Design review of a nanobody against a HicB family antitoxin

Target, a type II toxin-antitoxin system HicB family antitoxin from Eubacteriales: MYKSTLQVAYPFIFHKEDNGGYFIESVDVQGAYTEIHENNISQGILLAEEVLGMTLADLIESGEDIPNPTPIENIKVENGFVNMITVDVEKYIRDMTLVKKTKS

Starting nanobody: QVQLVESGGGLVQAGGSLRLSCVVSGSNFNTSTFGWYRQAPGKQRELVAAINPFNITDYVDSVKGRFTISKDNAKKTVYLQMNSLKPEDTADYFCNLQNVLNKSEEVWGQGTQVTVSS

This is the structural model for those sequences.
């Protein structure tokens, strides 16, 4: 049986905010956003990974179209930066399976 | 009931091109990994190309640069574009579906014959 990887990468924009934090959103995946209220980029990356994984898994579960990642060179950022966020979507599919166990 | 129907096979001269199609019914197309496999007489079936829900592709080395797997979610169809065909590509070609949400769900088509003459 062939097993493909569900490790994927999507660009996120880290918009710098006046409070020293960031508003962090996916370019491609609607509803995939998060926020950090302090200049802690590593926390922002971890939160972005989580929201990306959960949102992509939800798209798979619902049977909706999965957007392709925008090439990083096509993304313009005025105040902040872009970072590629990687995620193992299989991890989040397994989590959704645990939730489904309560369905009867 | 998931069904896969292949088409587009035939007889072609070496160096020629064919495009295989696999029409899928009865499944959530978007949640599936698709593969094209081939089997020559007396040989084991081998993976040729695969594409997953994120459009991540994989190819056997012997077809890299010559074959392209793609899909059209709206038509629920998977394609294999085969260019620069060689006699060694002669085989029955089978479409395969594996559901990423239900890994026990694997479905095969009945195949389409590709014959490449020298």
């Amino acid at each position: 049986m062939y097993k493909s990887t569900l490790q994927v990468a999507y660009p996120f924009i880290f918009h710098k905010e006046d409070n020293g934090g960031y508003f962090i959103e996916s370019v491609d995946v609607q509803g995939a956003y998060t926020e950090i209220h302090e200049n802690n980029i590593s926390q922002g990356i971890l939160l972005a990974e989580e929201v990306l994984g959960m949102t992509l898994a939800d798209l798979i579960e619902s049977g909706e179209d999965i957007p392709n990642p925008t090439p990083i060179e096509n993304i313009k950022v005025e105040n902040g930066f872009v970072n590629m966020i990687t995620v193992d979507v299989e991890k989040y599919i397994r989590d959704m399976t645990l939730v489904k166990k309560t369905k009867s | 009931q998931v069904q896969l129907v292949e088409s587009g096979g035939g007889l072609v001269q070496a160096g020629g091109s064919l495009r295989l199609s696999c029409v899928v019914s009865g499944s959530n197309f978007n949640t599936s990994t698709f593969g094209w496999y081939r089997q020559a007489p007396g040989k084991q079936r081998e993976l040729v190309a695969a594409i997953n829900p994120f459009n991540i592709t994989d190819y056997v080395d012997s077809v890299k640069g010559r074959f392209t797997i793609s899909k059209d979610n709206a038509k629920k169809t998977v394609y294999l574009q085969m260019n620069s065909l060689k006699p060694e590509d002669t085989a029955d070609y089978f479409c395969n579906l594996q559901n990423v949400l239900n890994k026990s769900e694997e479905v095969w088509g009945q195949g389409t014959q590709v014959t490449v003459s020298s």

The site combines the target's N-terminal stretch, including M1, Y2, S4 and T5, with a hydrophobic patch around L6, V8, I60, I66 and V89, bordered by acidic E61 and E90. The binder's CDR2 initially covers the patch, and its K103 forms a salt bridge with target E90.

Numbering is sequential along each chain, without an antibody scheme, and every change is to the binder. All structures and outcomes here are computed predictions, untested by experiment.

1. The first design changes V to W at position 100 in CDR3, where valine has no steady target contact. The modelled complex appears less stable than the start, which remains the running best. Tryptophan reaches target S4, T5, L6 and E90, but binder N52 loses its hydrogen bond to target S4. In this setting, the large ring may disturb its neighbours.

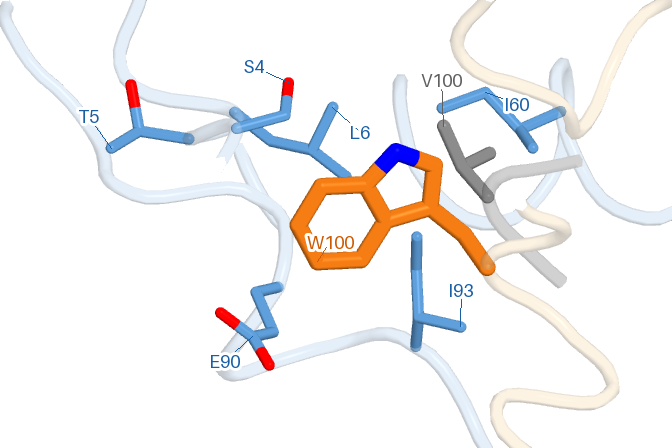
V to W at position 100 near target S4, T5, L6 and E90, with the old side chain gray, the new one orange and target residues blue. Here and below, any dashes link polar atoms that lie close in one sampled model; some don't hold up in repeat predictions, and the text doesn't count them.

2. This design changes N to F at position 28, a CDR1 residue without steady contact, and L to K at position 101, which rests against target I60 and E61. This form is predicted to grip far less tightly and is dropped. It cannot be placed reliably on the target, so contacts offer no explanation.

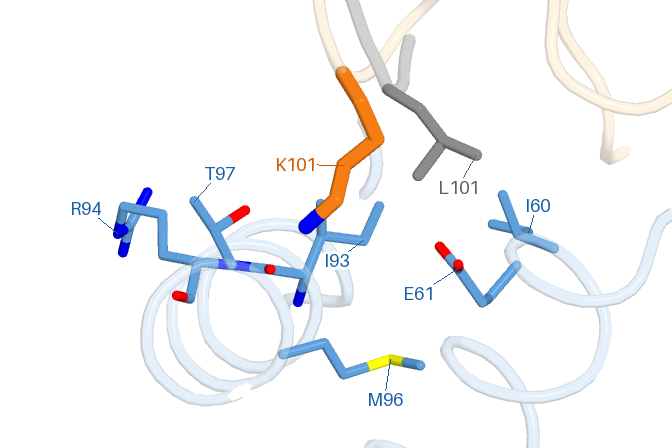
L to K at position 101, overlaid on the earlier pose beside target I60 and E61.

3. The change is F to L at position 54 in CDR2, whose ring lies among target L6, V8, L56, I60, I66 and V89. The interface is expected to become stronger, making this the running best. Leucine keeps those partners except L56, and the pose shifts, bringing binder N52 against target L6 and binder P53 against target I60. The smaller hydrophobic side chain may let the loop settle better.

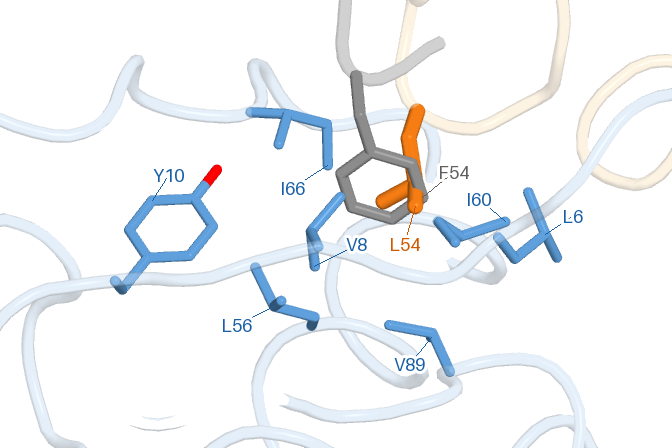
F to L at position 54 among target L6, V8, I60, I66 and V89.

4. Next is T to D at position 33 in CDR1, where threonine lies against target Y2. Modelled in complex, the variant is seemingly a weaker binder and is set aside. Aspartate hydrogen-bonds to target S4 but gives up Y2. The bond probably does not repay the lost packing and the cost of partly burying a charge.

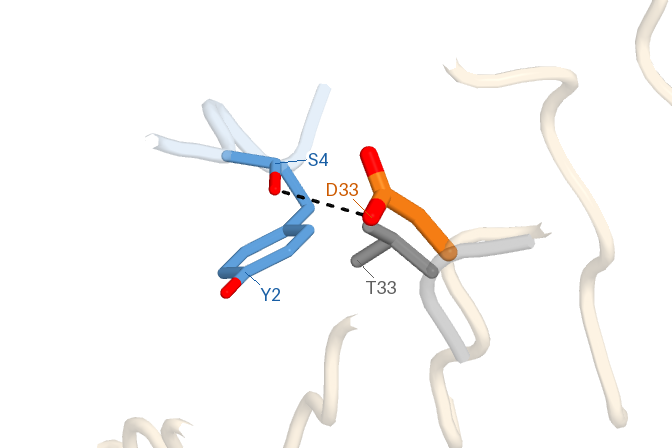
T to D at position 33 beside target Y2 and S4.

5. N to D at position 52 accompanies D to Y at position 58. In CDR2, N52 hydrogen-bonds to target S4 and the T5 backbone and touches L6, while D58 meets target Y2. The pair sharply lowers predicted affinity and is dropped. Y58 still meets Y2, and D52 keeps S4 and L6 but loses the backbone bond. Aspartate lacks asparagine's hydrogen-bond donor, a plausible cause, though neither change is isolated.

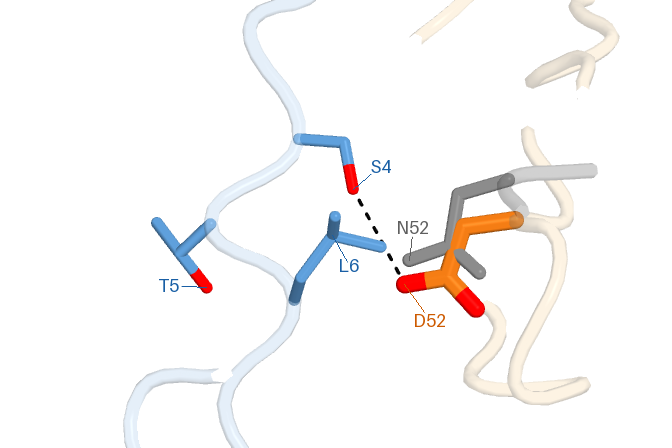
N to D at position 52 beside target S4, T5 and L6.

6. This design changes D to N at position 58, which sits against target Y2. The binder is predicted to bind less strongly, so aspartate stays. Asparagine retains Y2, while binder L101 loses touch with target D95. The negative charge may matter, but the local contacts do not explain the result.

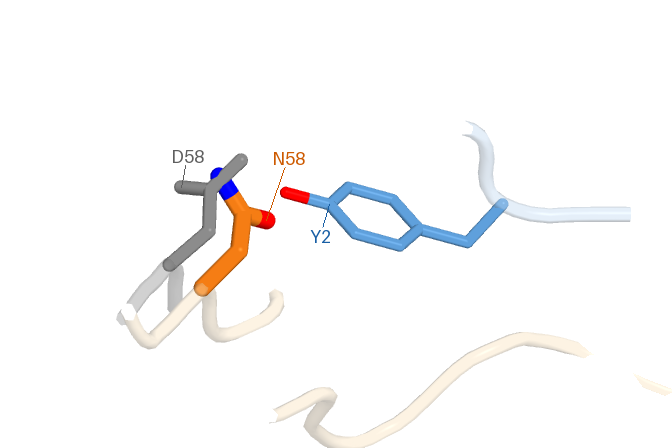
D to N at position 58 beside target Y2.

7. CDR1 takes N to D at position 28, which lacks steady contact, and T to I at position 31, which now touches target I93. The computed complex appears more stable, and both changes carry forward. D28 has no steady partner and I31 keeps I93. Binder L101 trades target D95 for T97, and binder L54 loses target I66. Isoleucine may suit its hydrophobic neighbour better, but the credit cannot be divided.

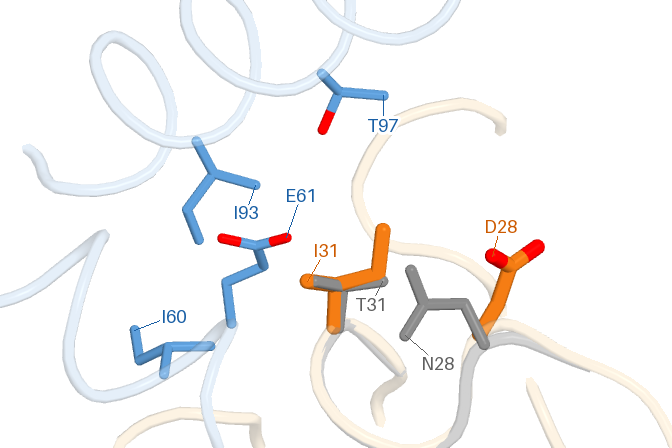
T to I at position 31 and N to D at position 28, with target I60, E61 and I93.

8. The changes are N to S at position 52, the hydrogen-bond partner of target S4 and T5, and P to G at position 53, which rests on target L6 and I60. This form is expected to grip far less tightly and is discarded. S52 loses the hydrogen bonds, and both new residues only graze the target. Serine is probably too short, and glycine may loosen the loop.

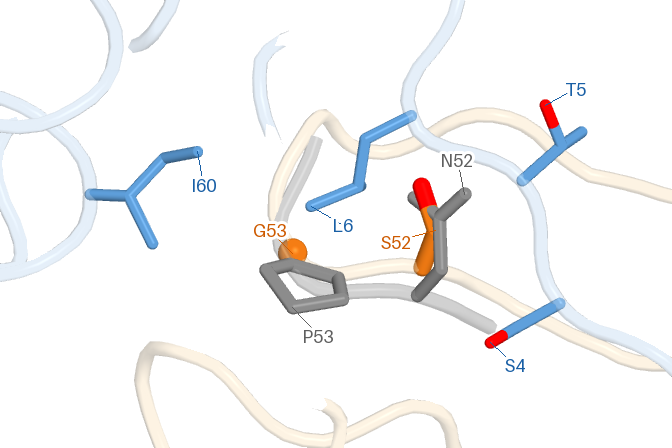
P to G at position 53 and N to S at position 52, with target S4, T5, L6 and I60.

9. P to T at position 53 alone replaces the ring lying against target L6 and I60. The predicted interface becomes much weaker, so proline stays. Threonine keeps I60 but loses L6, suggesting that proline's nonpolar ring, its constrained backbone, or both help CDR2 fit the patch.

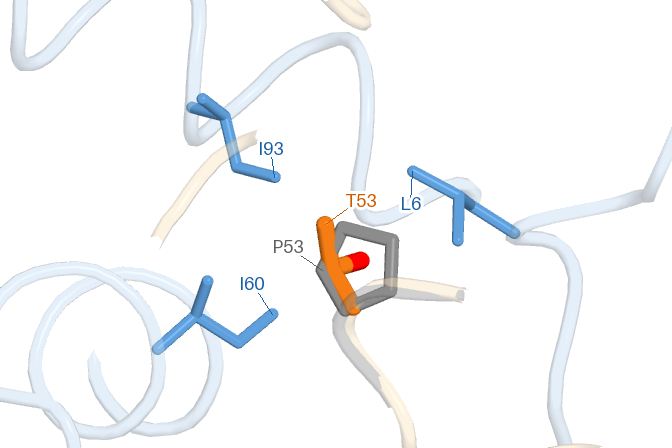
P to T at position 53 beside target L6, I60 and I93.

10. The change is T to V at position 33, a contact for target Y2. The modelled variant is seemingly about as good a binder as the running best and is not adopted. Valine keeps Y2 and adds target S4, while binder Q98 loses target M1. A small, uncharged, branched shape probably matters more here than the hydroxyl.

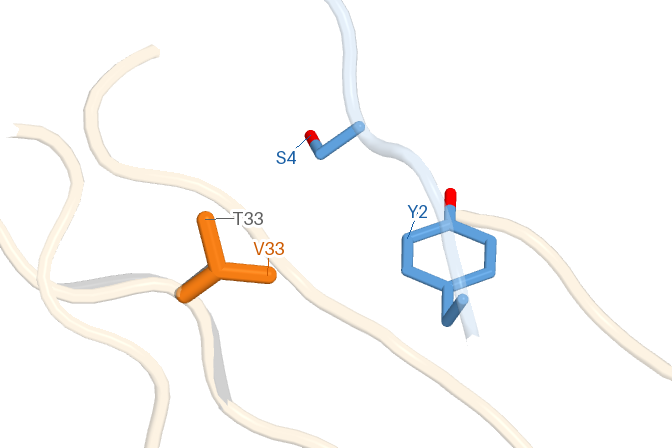
T to V at position 33 beside target Y2 and S4.

11. This design combines S to A at position 32 in CDR1 with N to S at position 99, V to W at position 100 and E to V at position 106 in CDR3. S32 and N99 lack steady contacts, V100 now touches target L6 and E90, and E106 brushes target M1. Together the changes raise predicted affinity, and all carry forward. W100 spans target S4, T5, L6 and E90, and binder V106 and W108 settle against M1. A32 and S99 have no steady partners. Tryptophan alone was unfavourable in design 1, so any benefit probably depends on the shifted pose or the other changes; this time binder N52 keeps its bond to S4.

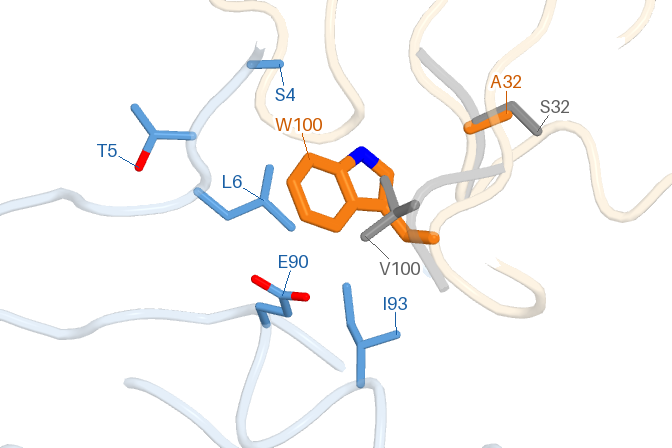
V to W at position 100 and S to A at position 32, with target S4, T5, L6 and E90.

12. The changes are N to V at position 30, L to M at position 54, N to M at position 96 and W to H at position 100. On the target, the old residues respectively bond to the E61 backbone, fill the hydrophobic patch, graze M1, and cover S4, T5, L6 and E90. The modelled complex appears far less stable than the running best, which stands. V30 touches E61 without the bond, M54 trades target L6 and V89 for L56, M96 has no steady contact, and H100 retains only L6. Any of these losses could contribute.

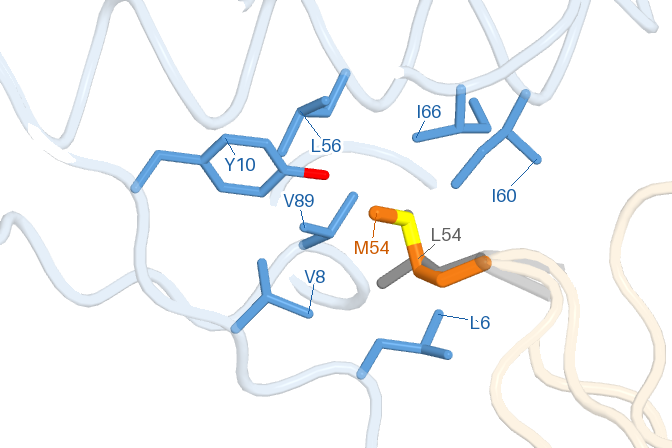
L to M at position 54 among target L6, V8, L56, I60 and V89.

13. I to L at position 31 joins N to T at position 52, P to L at position 53 and N to V at position 96. On the target, the old residues respectively touch E61 and I93, bond to S4 and T5, rest on L6 and I60, and brush M1. This form is predicted to grip far less tightly and is dropped. No dependable pose emerges to explain it, although designs 8 and 9 make the CDR2 changes plausible suspects.

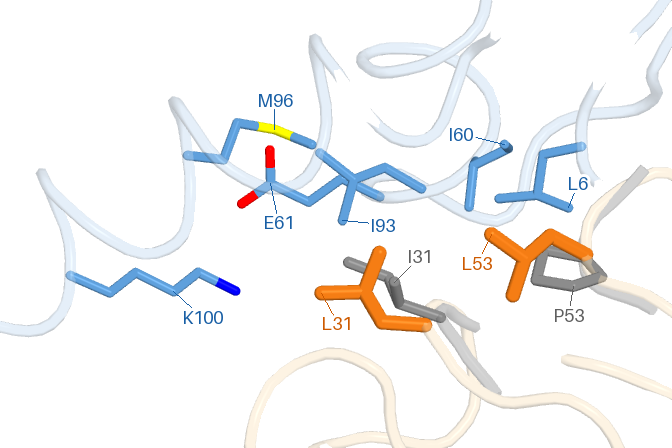
P to L at position 53 and I to L at position 31, overlaid on the earlier pose near target L6, I60, E61 and I93.

14. This design changes I to L at position 31, N to S at position 52, L to F at position 54 and V to L at position 106. Their main target partners are, in order, E61 and I93, S4 and T5, the hydrophobic patch, and M1. The interface is expected to become much weaker, and nothing is kept. L31 trades I93 for target I60, S52 loses its hydrogen bonds, F54 regains target L56, and L106 keeps M1. The lost bonds and the bulkier ring are likely contributors, consistent with designs 8 and 3.

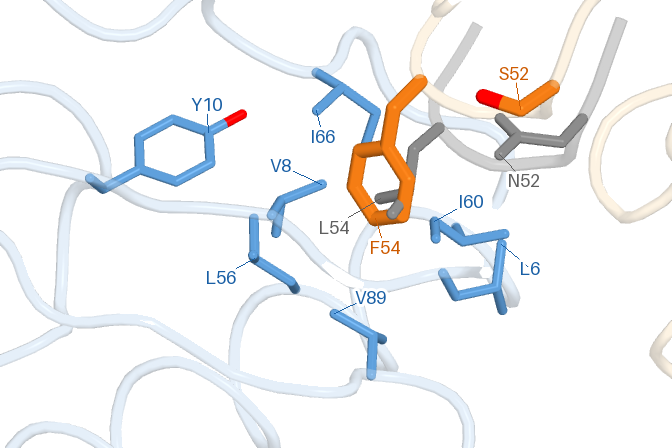
L to F at position 54 and N to S at position 52, with target L6, V8, L56 and I60.

15. The changes are N to I at position 52, P to T at position 53, N to D at position 55 and L to Y at position 101. N52 and P53 hold target S4, T5, L6 and I60, while N55 skims target I66 and L101 skims target I93 and T97. The modelled variant is seemingly a far weaker binder and is set aside. Its placement is too uncertain to read contacts, but isoleucine's side chain cannot hydrogen-bond, and T53 was already costly alone.

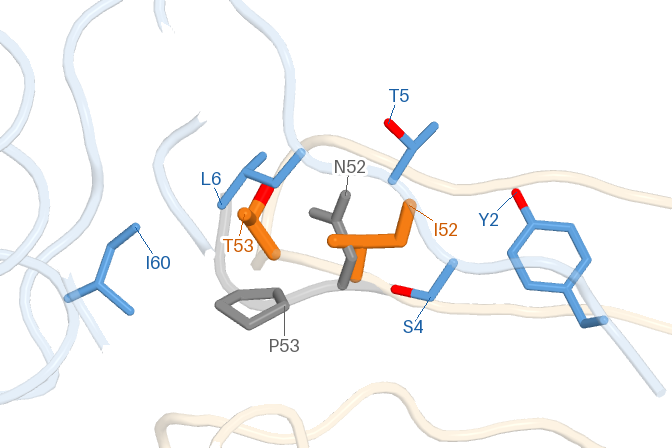
N to I at position 52 and P to T at position 53, overlaid on the earlier pose near target S4, T5, L6 and I60.

16. W to V at position 100 accompanies K to R at position 103. W100 covers target S4, T5, L6 and E90, and K103 pairs with E90 near the target's like-charged R94. The changes greatly lower predicted affinity and are dropped. Arginine preserves both charge interactions. Valine keeps E90 and gains a backbone hydrogen bond with R94 but leaves S4, T5 and L6, while binder D58 and Q98 lose their bonds to target Y2. Removing the ring is the likelier cause, though it is not isolated.

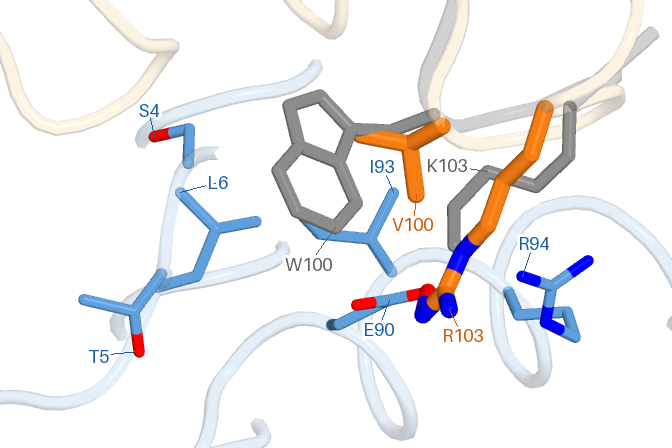
W to V at position 100 and K to R at position 103, with target S4, T5, L6, E90 and R94.

The best overall is design 11, which includes the changes from designs 3 and 7 and is predicted to bind far better than the start.

Final sequence: QVQLVESGGGLVQAGGSLRLSCVVSGSDFNIATFGWYRQAPGKQRELVAAINPLNITDYVDSVKGRFTISKDNAKKTVYLQMNSLKPEDTADYFCNLQSWLNKSEVVWGQGTQVTVSS

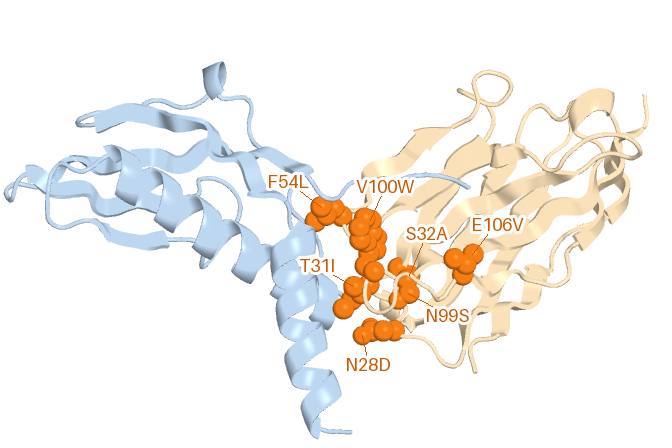
The final complex, with the target pale blue, the binder pale orange and side chains that differ from the start as orange spheres.

The predictions favor a CDR2 with asparagine at 52 to hydrogen-bond with target S4 and T5, proline at 53 against target L6 and I60, and leucine rather than phenylalanine at 54 in the hydrophobic patch. Around target Y2, they favor aspartate at 58 and a small uncharged residue, threonine or valine, at 33.

With less certainty, because these changes came in groups, they favor isoleucine at 31, valine at 106 against target M1, and tryptophan at 100 where it coexists with the hydrogen bonds of binder N52. The best model also retains binder N30 bonded to the target's E61 backbone and a positive charge at 103 facing target E90. The predictions argue against replacing binder N52 or P53, putting aspartate at 33, or neutralizing position 58.